The target is Asp3, an accessory secretory protein from Streptococcus. Its site comprises a stretch of β-strand and the loops nearby, and the starting design is a 94-residue minibinder with three helices and a short strand.

Target sequence: MFRNKKSEILWGLNHKAYMYGSKIVKRQDGSVQFYNPLVPSGTEIQSWVAIQNYQADRTQPALPLLKKGHSYDLTANLEAVPTGSVFLKVSFLDRYDNEIKQLIEKSTHMTFIYPHEAYTYRISLLSAGVKELDFYNLKLEETGEEHV

Starting design: QSEEEEYKEFIKEYKEEYEELEKKYGLGNMIIYEGDPANNEDEMEYMKQSLKANKAYLKKKKEGASEEDEEEYHREMEEIERAFEEKRRRRAAQ

Modelled complex:
């Protein structure tokens, strides 16, 4: 019953995106057209977090809480120019915001196990030379029960 | 006359303003919200506020913005965006 929970994550806040020299069009459905011919390779185009500890937080965290030891599929529904110019990164963090593990895929799809030692996680889109990006959403779906 | 025509003219002028910023400062940070043609006042206000913040920032960037200038710009844009999203949430809850 509760196994295949699927979450949709939209672009979110533009201030989290790489803004220097960027032209961004946000559509009514929450999709985004991003254009910047000068993005350095390795730059985080946009990022999302699961836990925010702000007292007057007016913006909710974009990412759902995950179950330790469970498996997940992450899909980024986007179109990049040039083709293949956006990578997926997932960072697993401890309580002090130190990265304890990271995963990078040279595609728009990733599977991973949420580490037992992770306090939280962060998802990023990395440029591998992107000039134009049509971003629709991320889909995050639980695919397996706890692994030993 | 209609809200749709007012919005379209606003978008045309907004884009022209950013083109001028790009000519003057090299590159602009342009954000457009494609609003509901029948209900777009909040989107236009957001875009006006972001334009004002971007103008100030692009001038500082050309002059050699400090790390503190960069942080202030991002904080200002975050506040503008949070205020707009709150209005959108209230509108959607009706």
């Amino acid at each position: 019953m509760f196994r295949n929970k699927k979450s949709e994550i939209l672009w979110g806040l533009n201030h989290k995106a790489y803004m220097y020299g960027s032209k961004i069009v946000k559509r009514q459905d929450g999709s985004v057209q991003f254009y910047n011919p000068l993005v350095p390779s390795g730059t985080e185009i946009q990022s999302w977090v699961a836990i925010q500890n702000y007292q007057a937080d007016r913006t909710q965290p974009a990412l759902p809480l995950l179950k330790k030891g469970h498996s997940y599929d992450l899909t980024a529904n986007l179109e990049a120019v040039p083709t293949g110019s956006v990578f997926l990164k997932v960072s697993f963090l401890d309580r002090y915001d130190n990265e304890i593990k990271q995963l990078i895929e040279k595609s728009t799809h990733m599977t991973f196990i949420y580490p037992h030692e992770a306090y939280t996680y962060r998802i990023s889109l990395l440029s591998a030379g992107v000039k134009e990006l049509d971003f629709y959403n991320l889909k995050l779906e639980e695919t397996g029960e706890e692994h030993v | 006359q209609s809200e749709e025509e007012e919005y379209k003219e606003f978008i045309k002028e907004y884009k022209e303003e950013y083109e001028e910023l790009e000519k003057k400062y090299g590159l602009g940070n342009m954000i457009i919200y494609e609003g509901d043609p029948a209900n777009n006042e909040d989107e236009m206000e957001y875009m006006k506020q972001s334009l004002k913040a971007n103008k100030a920032y692009l001038k500082k960037k050309k002059e050699g913005a400090s790390e503190e200038d960069e942080e202030e710009y991002h904080r200002e844009m975050e506040e503008i965006e949070r205020a707009f999203e709150e209005k959108r949430r209230r509108r959607a809850a009706q």

All structures and effects described here are computed predictions, and none has been checked by experiment.

Initially, binder residues 30 to 34 pair through their backbone with target S22, I24 and K26, while the third helix lies against the target loop carrying L13, N14 and H15. Each mutant is compared with the baseline, the best design up to that point.

I32F alters the binder strand, where I32 forms backbone hydrogen bonds with target I24 and K26 and rests against V25. The calculation strongly disfavors this mutant. The model cannot place it reliably, so its contacts are unknown, but an aromatic ring may fit poorly beside the paired strands.

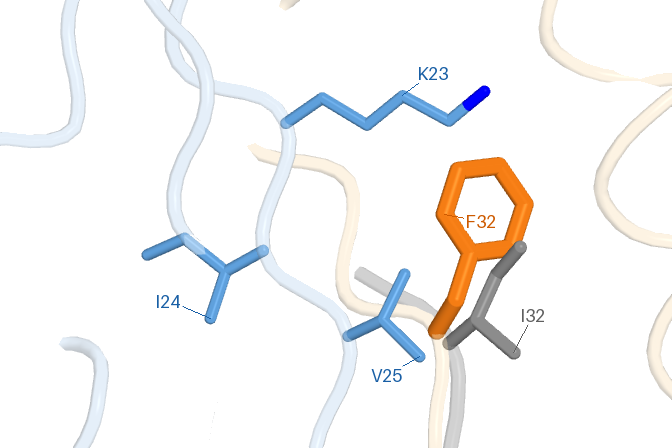
I32F near target K23, I24 and V25, with the old side chain in gray, the new one in orange and target residues in blue. Each close-up shows one of several predicted models, with close polar atoms joined by dashes; the description keeps to bonds found in a majority of the models.

E85F replaces a third-helix glutamate that only grazes target L13 and K26. By the model, the mutant is less likely to bind. No dependable binding arrangement emerges, and the ring may be too bulky for this spot.

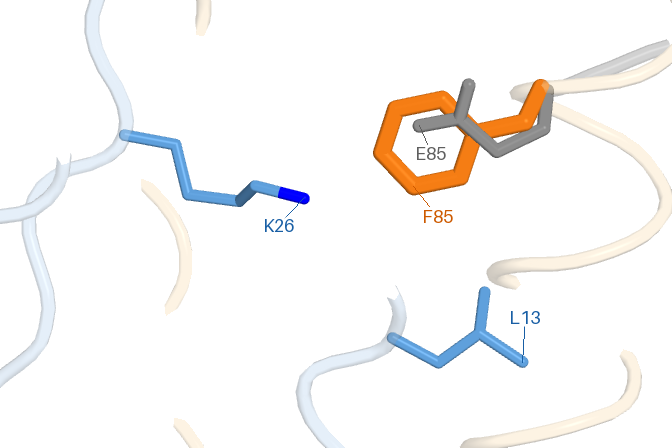
E85F, overlaid on the earlier design's pose, with target L13 and K26.

I32V shortens the strand isoleucine lying against target V25. It is disfavored by the calculation, and the original design remains the baseline. Its placement is again uncertain. Since both a larger and a smaller side chain fare worse, the size and shape of isoleucine seem to matter in this design.

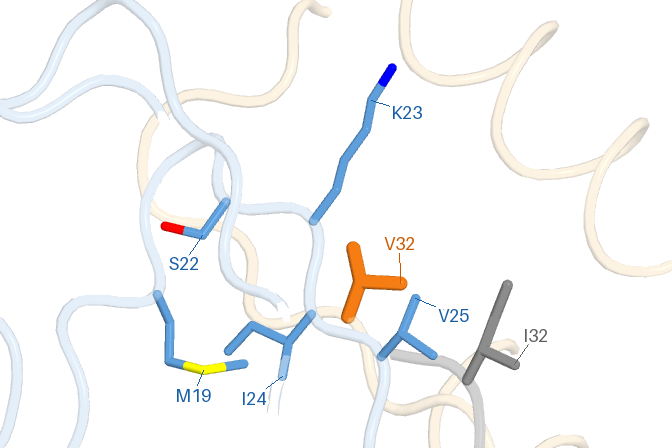
I32V, overlaid on the earlier design's pose, with target M19 and S22 to V25.

L27P lies in the loop before the binder strand, where leucine contacts target G21 and L38. The model rates this mutant more likely to bind, and it becomes the baseline. P27 meets target Y35, binder N29 gains backbone pairing with target S22, and binder H74 reaches target M19. Binder M30 and K61 lose contact with target K23 and Y20, respectively. Replacing leucine may let the loop settle differently on the target.

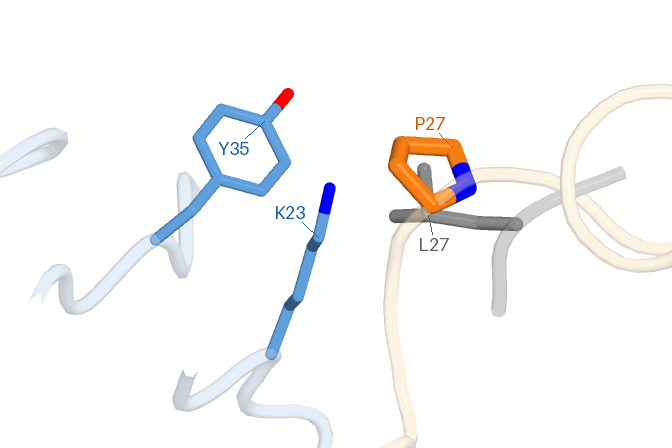
L27P, with the old binder overlaid on the new pose, near target K23 and Y35.

G35P changes a glycine just past the binder strand that has only marginal contact with target Q28. The calculation favors it by a wide margin, and it is carried forward with P27. The proline is no more engaged with Q28 than the glycine was. Elsewhere, binder N29 trades its pairing with target S22 for hydrogen bonds to the backbone of M19 and Y20, and binder E34 leaves target V25. Proline restricts backbone motion, so the gain may come from steadying the end of the strand.

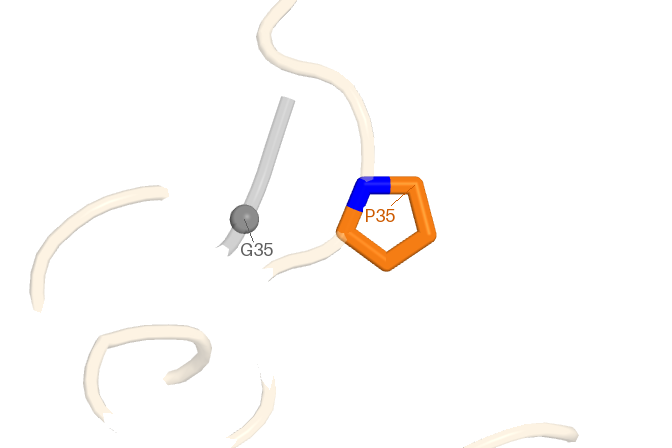
G35P, with no target residue close enough to be drawn.

H74L exchanges a third-helix histidine that leans on target Y20. The predicted likelihood of binding is about the same, and H74 stays. Leucine also contacts Y20, suggesting that either side chain can cover this ring. Binder R82 gains a hydrogen bond to the backbone of target A56, while binder E78 approaches the similarly charged target D57.

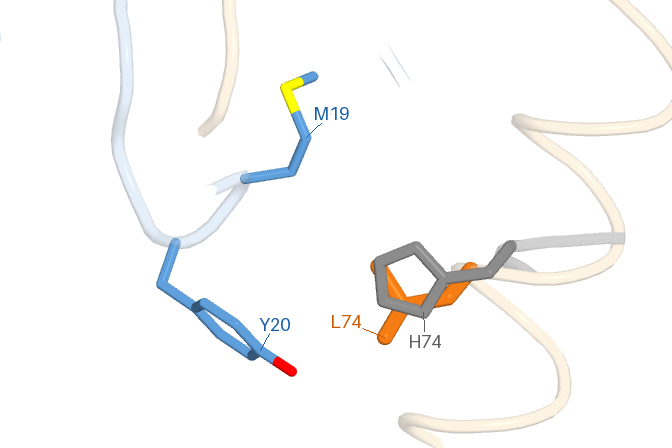
H74L beside target M19 and Y20.

G28V adds a side chain in the loop before the strand, where glycine skims target G21 and S22. This mutant is favored by the calculation, and V28 joins both prolines in the baseline. The V28 backbone hydrogen-bonds to target K23. Binder I31 and M77 now contact target H15, binder E78 shifts from H15 to K16, and binder R82 loses its packing against target D57. Valine may hold the loop in a more extended shape suited to the adjoining strand.

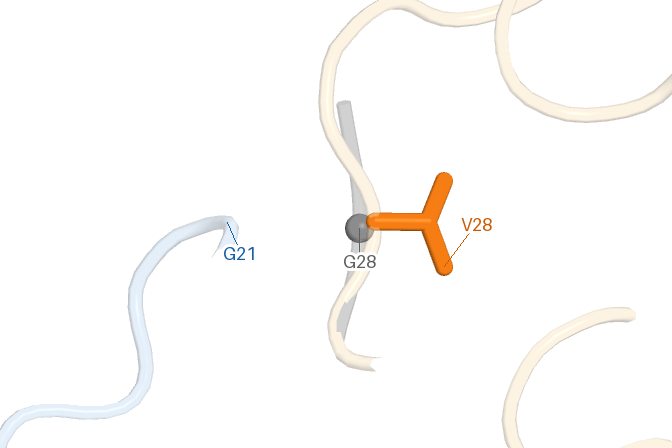
G28V near target G21.

E85V revisits a glutamate that now lies against target L13 and T59 and forms a salt bridge with K26. The calculation shows no real preference, so E85 is retained. Valine keeps the L13 and T59 contacts, and binder R82 gains a hydrogen bond to T59. The salt bridge appears dispensable, and a compact nonpolar side chain is tolerated where phenylalanine, in the starting design, was not.

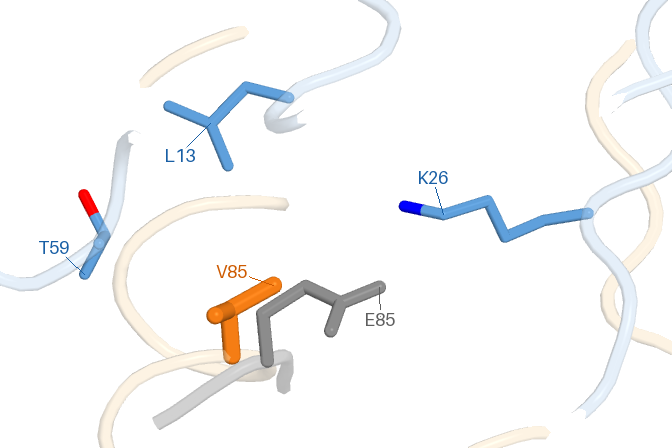
E85V with target L13, K26 and T59.

E70P places proline in the third helix, replacing a glutamate that brushes target Y20. The mutant is about as likely to bind, by the model, and is not adopted. P70 has no persistent target contact. Proline often disrupts helices, and the contacts do not explain why it is tolerated here.

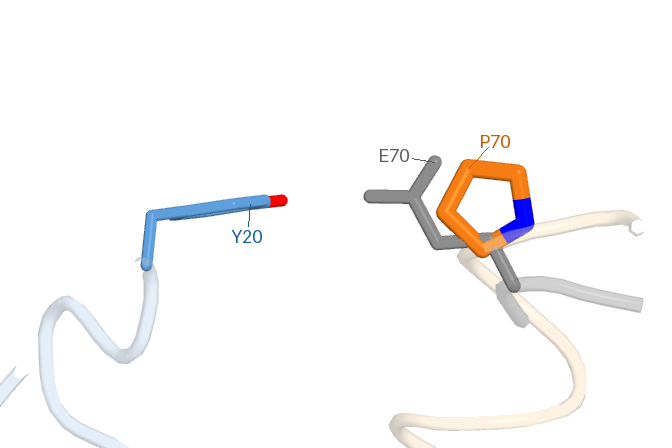
E70P near target Y20.

P27A replaces the loop proline, which by now has only fleeting contact with target G21 and L38. The calculation is essentially indifferent, and P27 remains. Alanine grazes G21, and binder R82 loses contact with target T59. The earlier gain at this position may therefore owe more to removing leucine than to the proline ring, although the baseline has changed since.

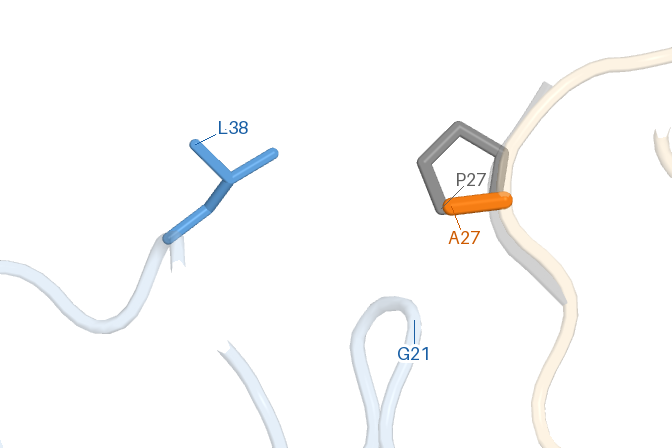
P27A with target G21 and L38.

E34D shortens the residue just after the binder strand, whose backbone pairs with target K26 and which also contacts R27. Predicted binding hardly changes, leaving E34 in place. Aspartate gives up the R27 contact but preserves the backbone pairing, which is probably the more important interaction.

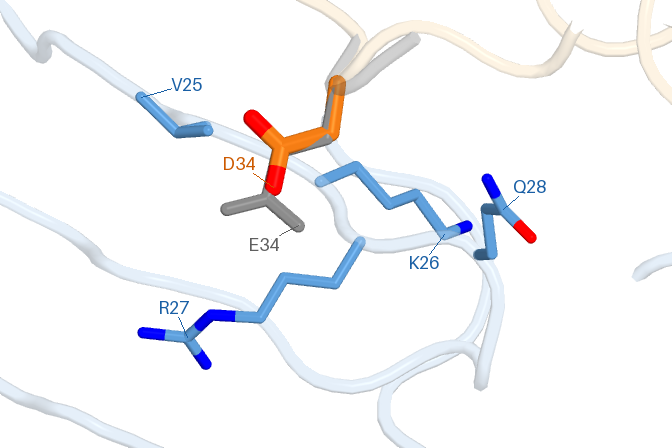
E34D alongside target V25, K26, R27 and Q28.

E34I puts a branched, nonpolar side chain at that same position next to target K26 and R27. It is neither favored nor disfavored, and the baseline stands. Isoleucine keeps the K26 pairing and contacts both V25 and R27. Binder I32 regains target V25 and binder Y33 hydrogen-bonds to target N14, while binder D36 leaves target Q28 and binder R88 nears the positive K26. The added packing brings no evident net benefit.

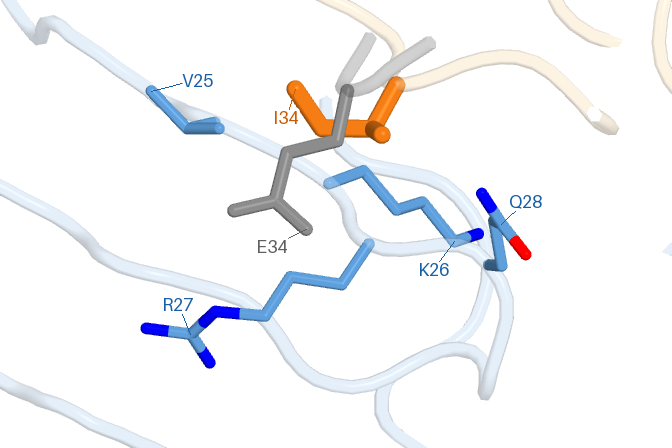
E34I alongside target V25, K26, R27 and Q28.

E81I replaces a third-helix glutamate that nestles against target L13, N14 and H15, hydrogen-bonding to the N14 side chain and the backbone of N14 and H15. By the model, the mutant is far less likely to bind, and it is discarded. I81 makes no lasting contact, binder I31 and M77 lose target H15, and binder H74 loses target Y20. Isoleucine cannot hydrogen-bond through its side chain, which probably leaves the helix without its anchor on this loop.

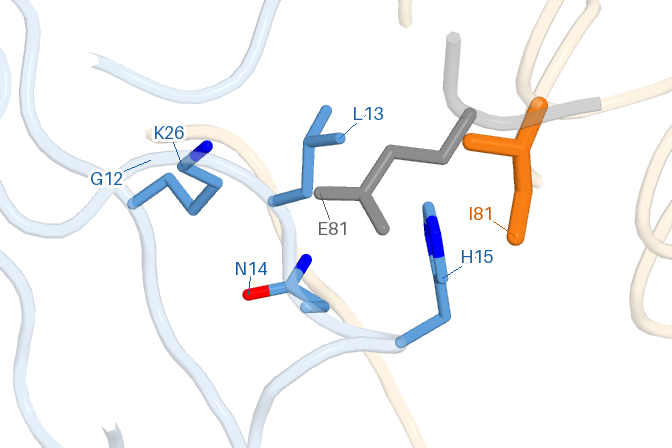
E81I with target G12, L13, N14, H15 and K26.

E70T substitutes threonine for the glutamate at the fringe of target Y20. The model finds binding about equally likely, so E70 is kept. Threonine makes no stable target contact, suggesting there was little to lose.

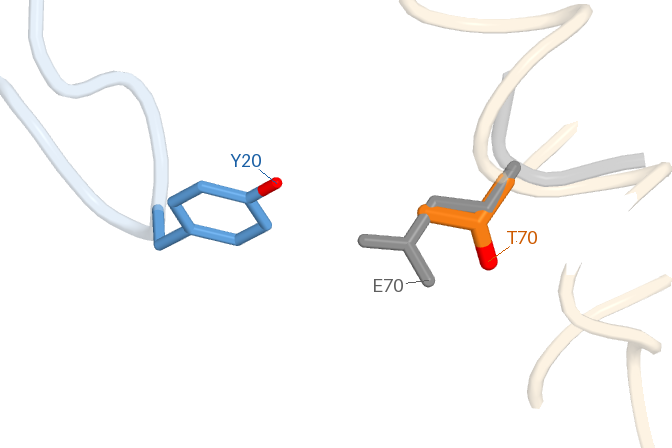
E70T near target Y20.

E70S tests a smaller polar side chain in place of the same lightly touching glutamate. The calculation rates it level with the baseline, which is unchanged. Serine also stays clear of the target, consistent with a peripheral position.

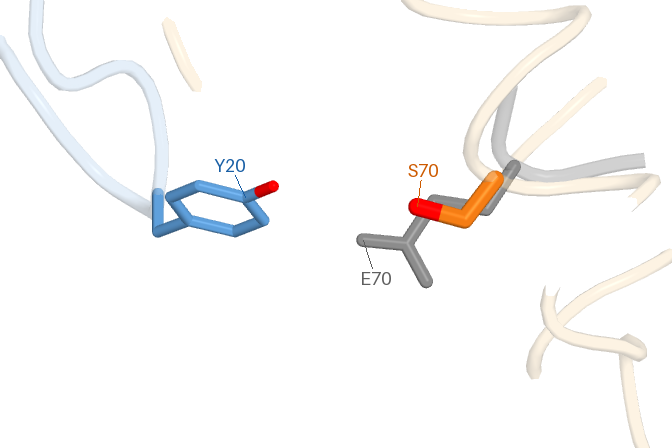
E70S near target Y20.

E81Q swaps acid for amide in the binder residue that hydrogen-bonds to target N14 and H15. This mutant is roughly as likely to bind, by the model, and E81 is retained. Glutamine hydrogen-bonds to the N14 side chain and the backbone of G12 and N14, and still contacts L13. Binder Y73 and H74 engage target H15 as binder I31 leaves it. Taken with E81I, this suggests that reach and hydrogen bonding matter more here than negative charge.

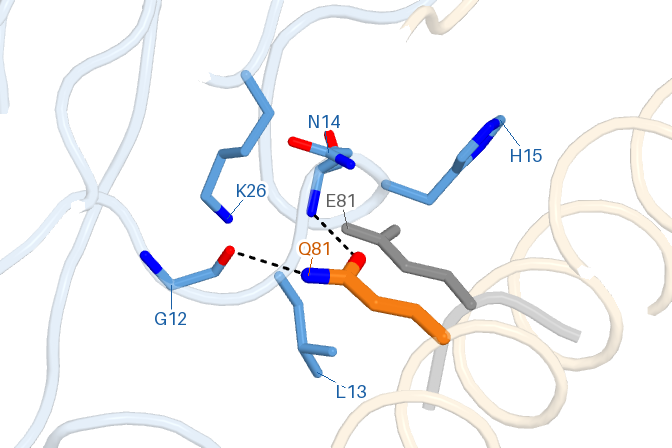
E81Q with target G12, L13, N14, H15 and K26.

The best design overall carries L27P, G28V and G35P. It is far more likely to bind than the starting design, by the model, and its interface is predicted with confidence.

Final design: QSEEEEYKEFIKEYKEEYEELEKKYGPVNMIIYEPDPANNEDEMEYMKQSLKANKAYLKKKKEGASEEDEEEYHREMEEIERAFEEKRRRRAAQ

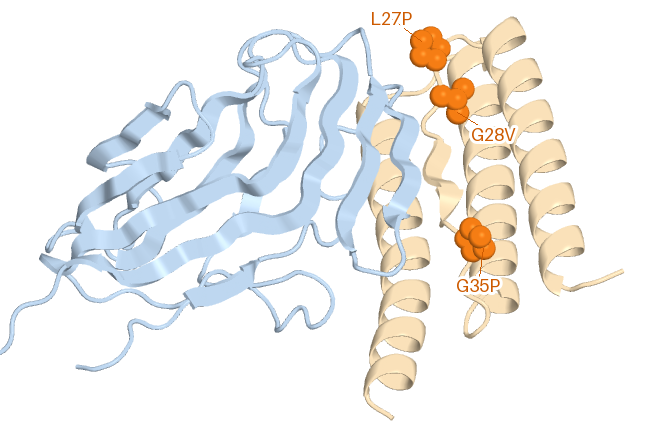
The final complex, with the target in pale blue, the binder in pale orange and side chains that differ from the start as orange spheres.

For this target, the predictions favor a binder strand, with M30, I32 and the adjoining E34, whose backbone pairs with target S22, I24 and K26. Isoleucine is preferred at binder position 32, where phenylalanine and valine were disfavored in the starting design. The flanking loops do better with valine at 28 and proline at 35 than with glycine, and proline or alanine serves at 27. On the helix, the model favors a long hydrogen-bonding side chain at 81, glutamate or glutamine, to hold the target loop around N14.

Binder N29, I31 and M77 also meet the target between N14 and S22, and E22, E78 and R82 form salt bridges with target K23, K16 and D57, respectively, though none of these was substituted. Binder positions 34, 70 and 74 accept the alternatives tried, and 85 accepts valine. The calculation argues against a bulky ring at 85 and, strongly, against a nonpolar residue such as isoleucine at 81.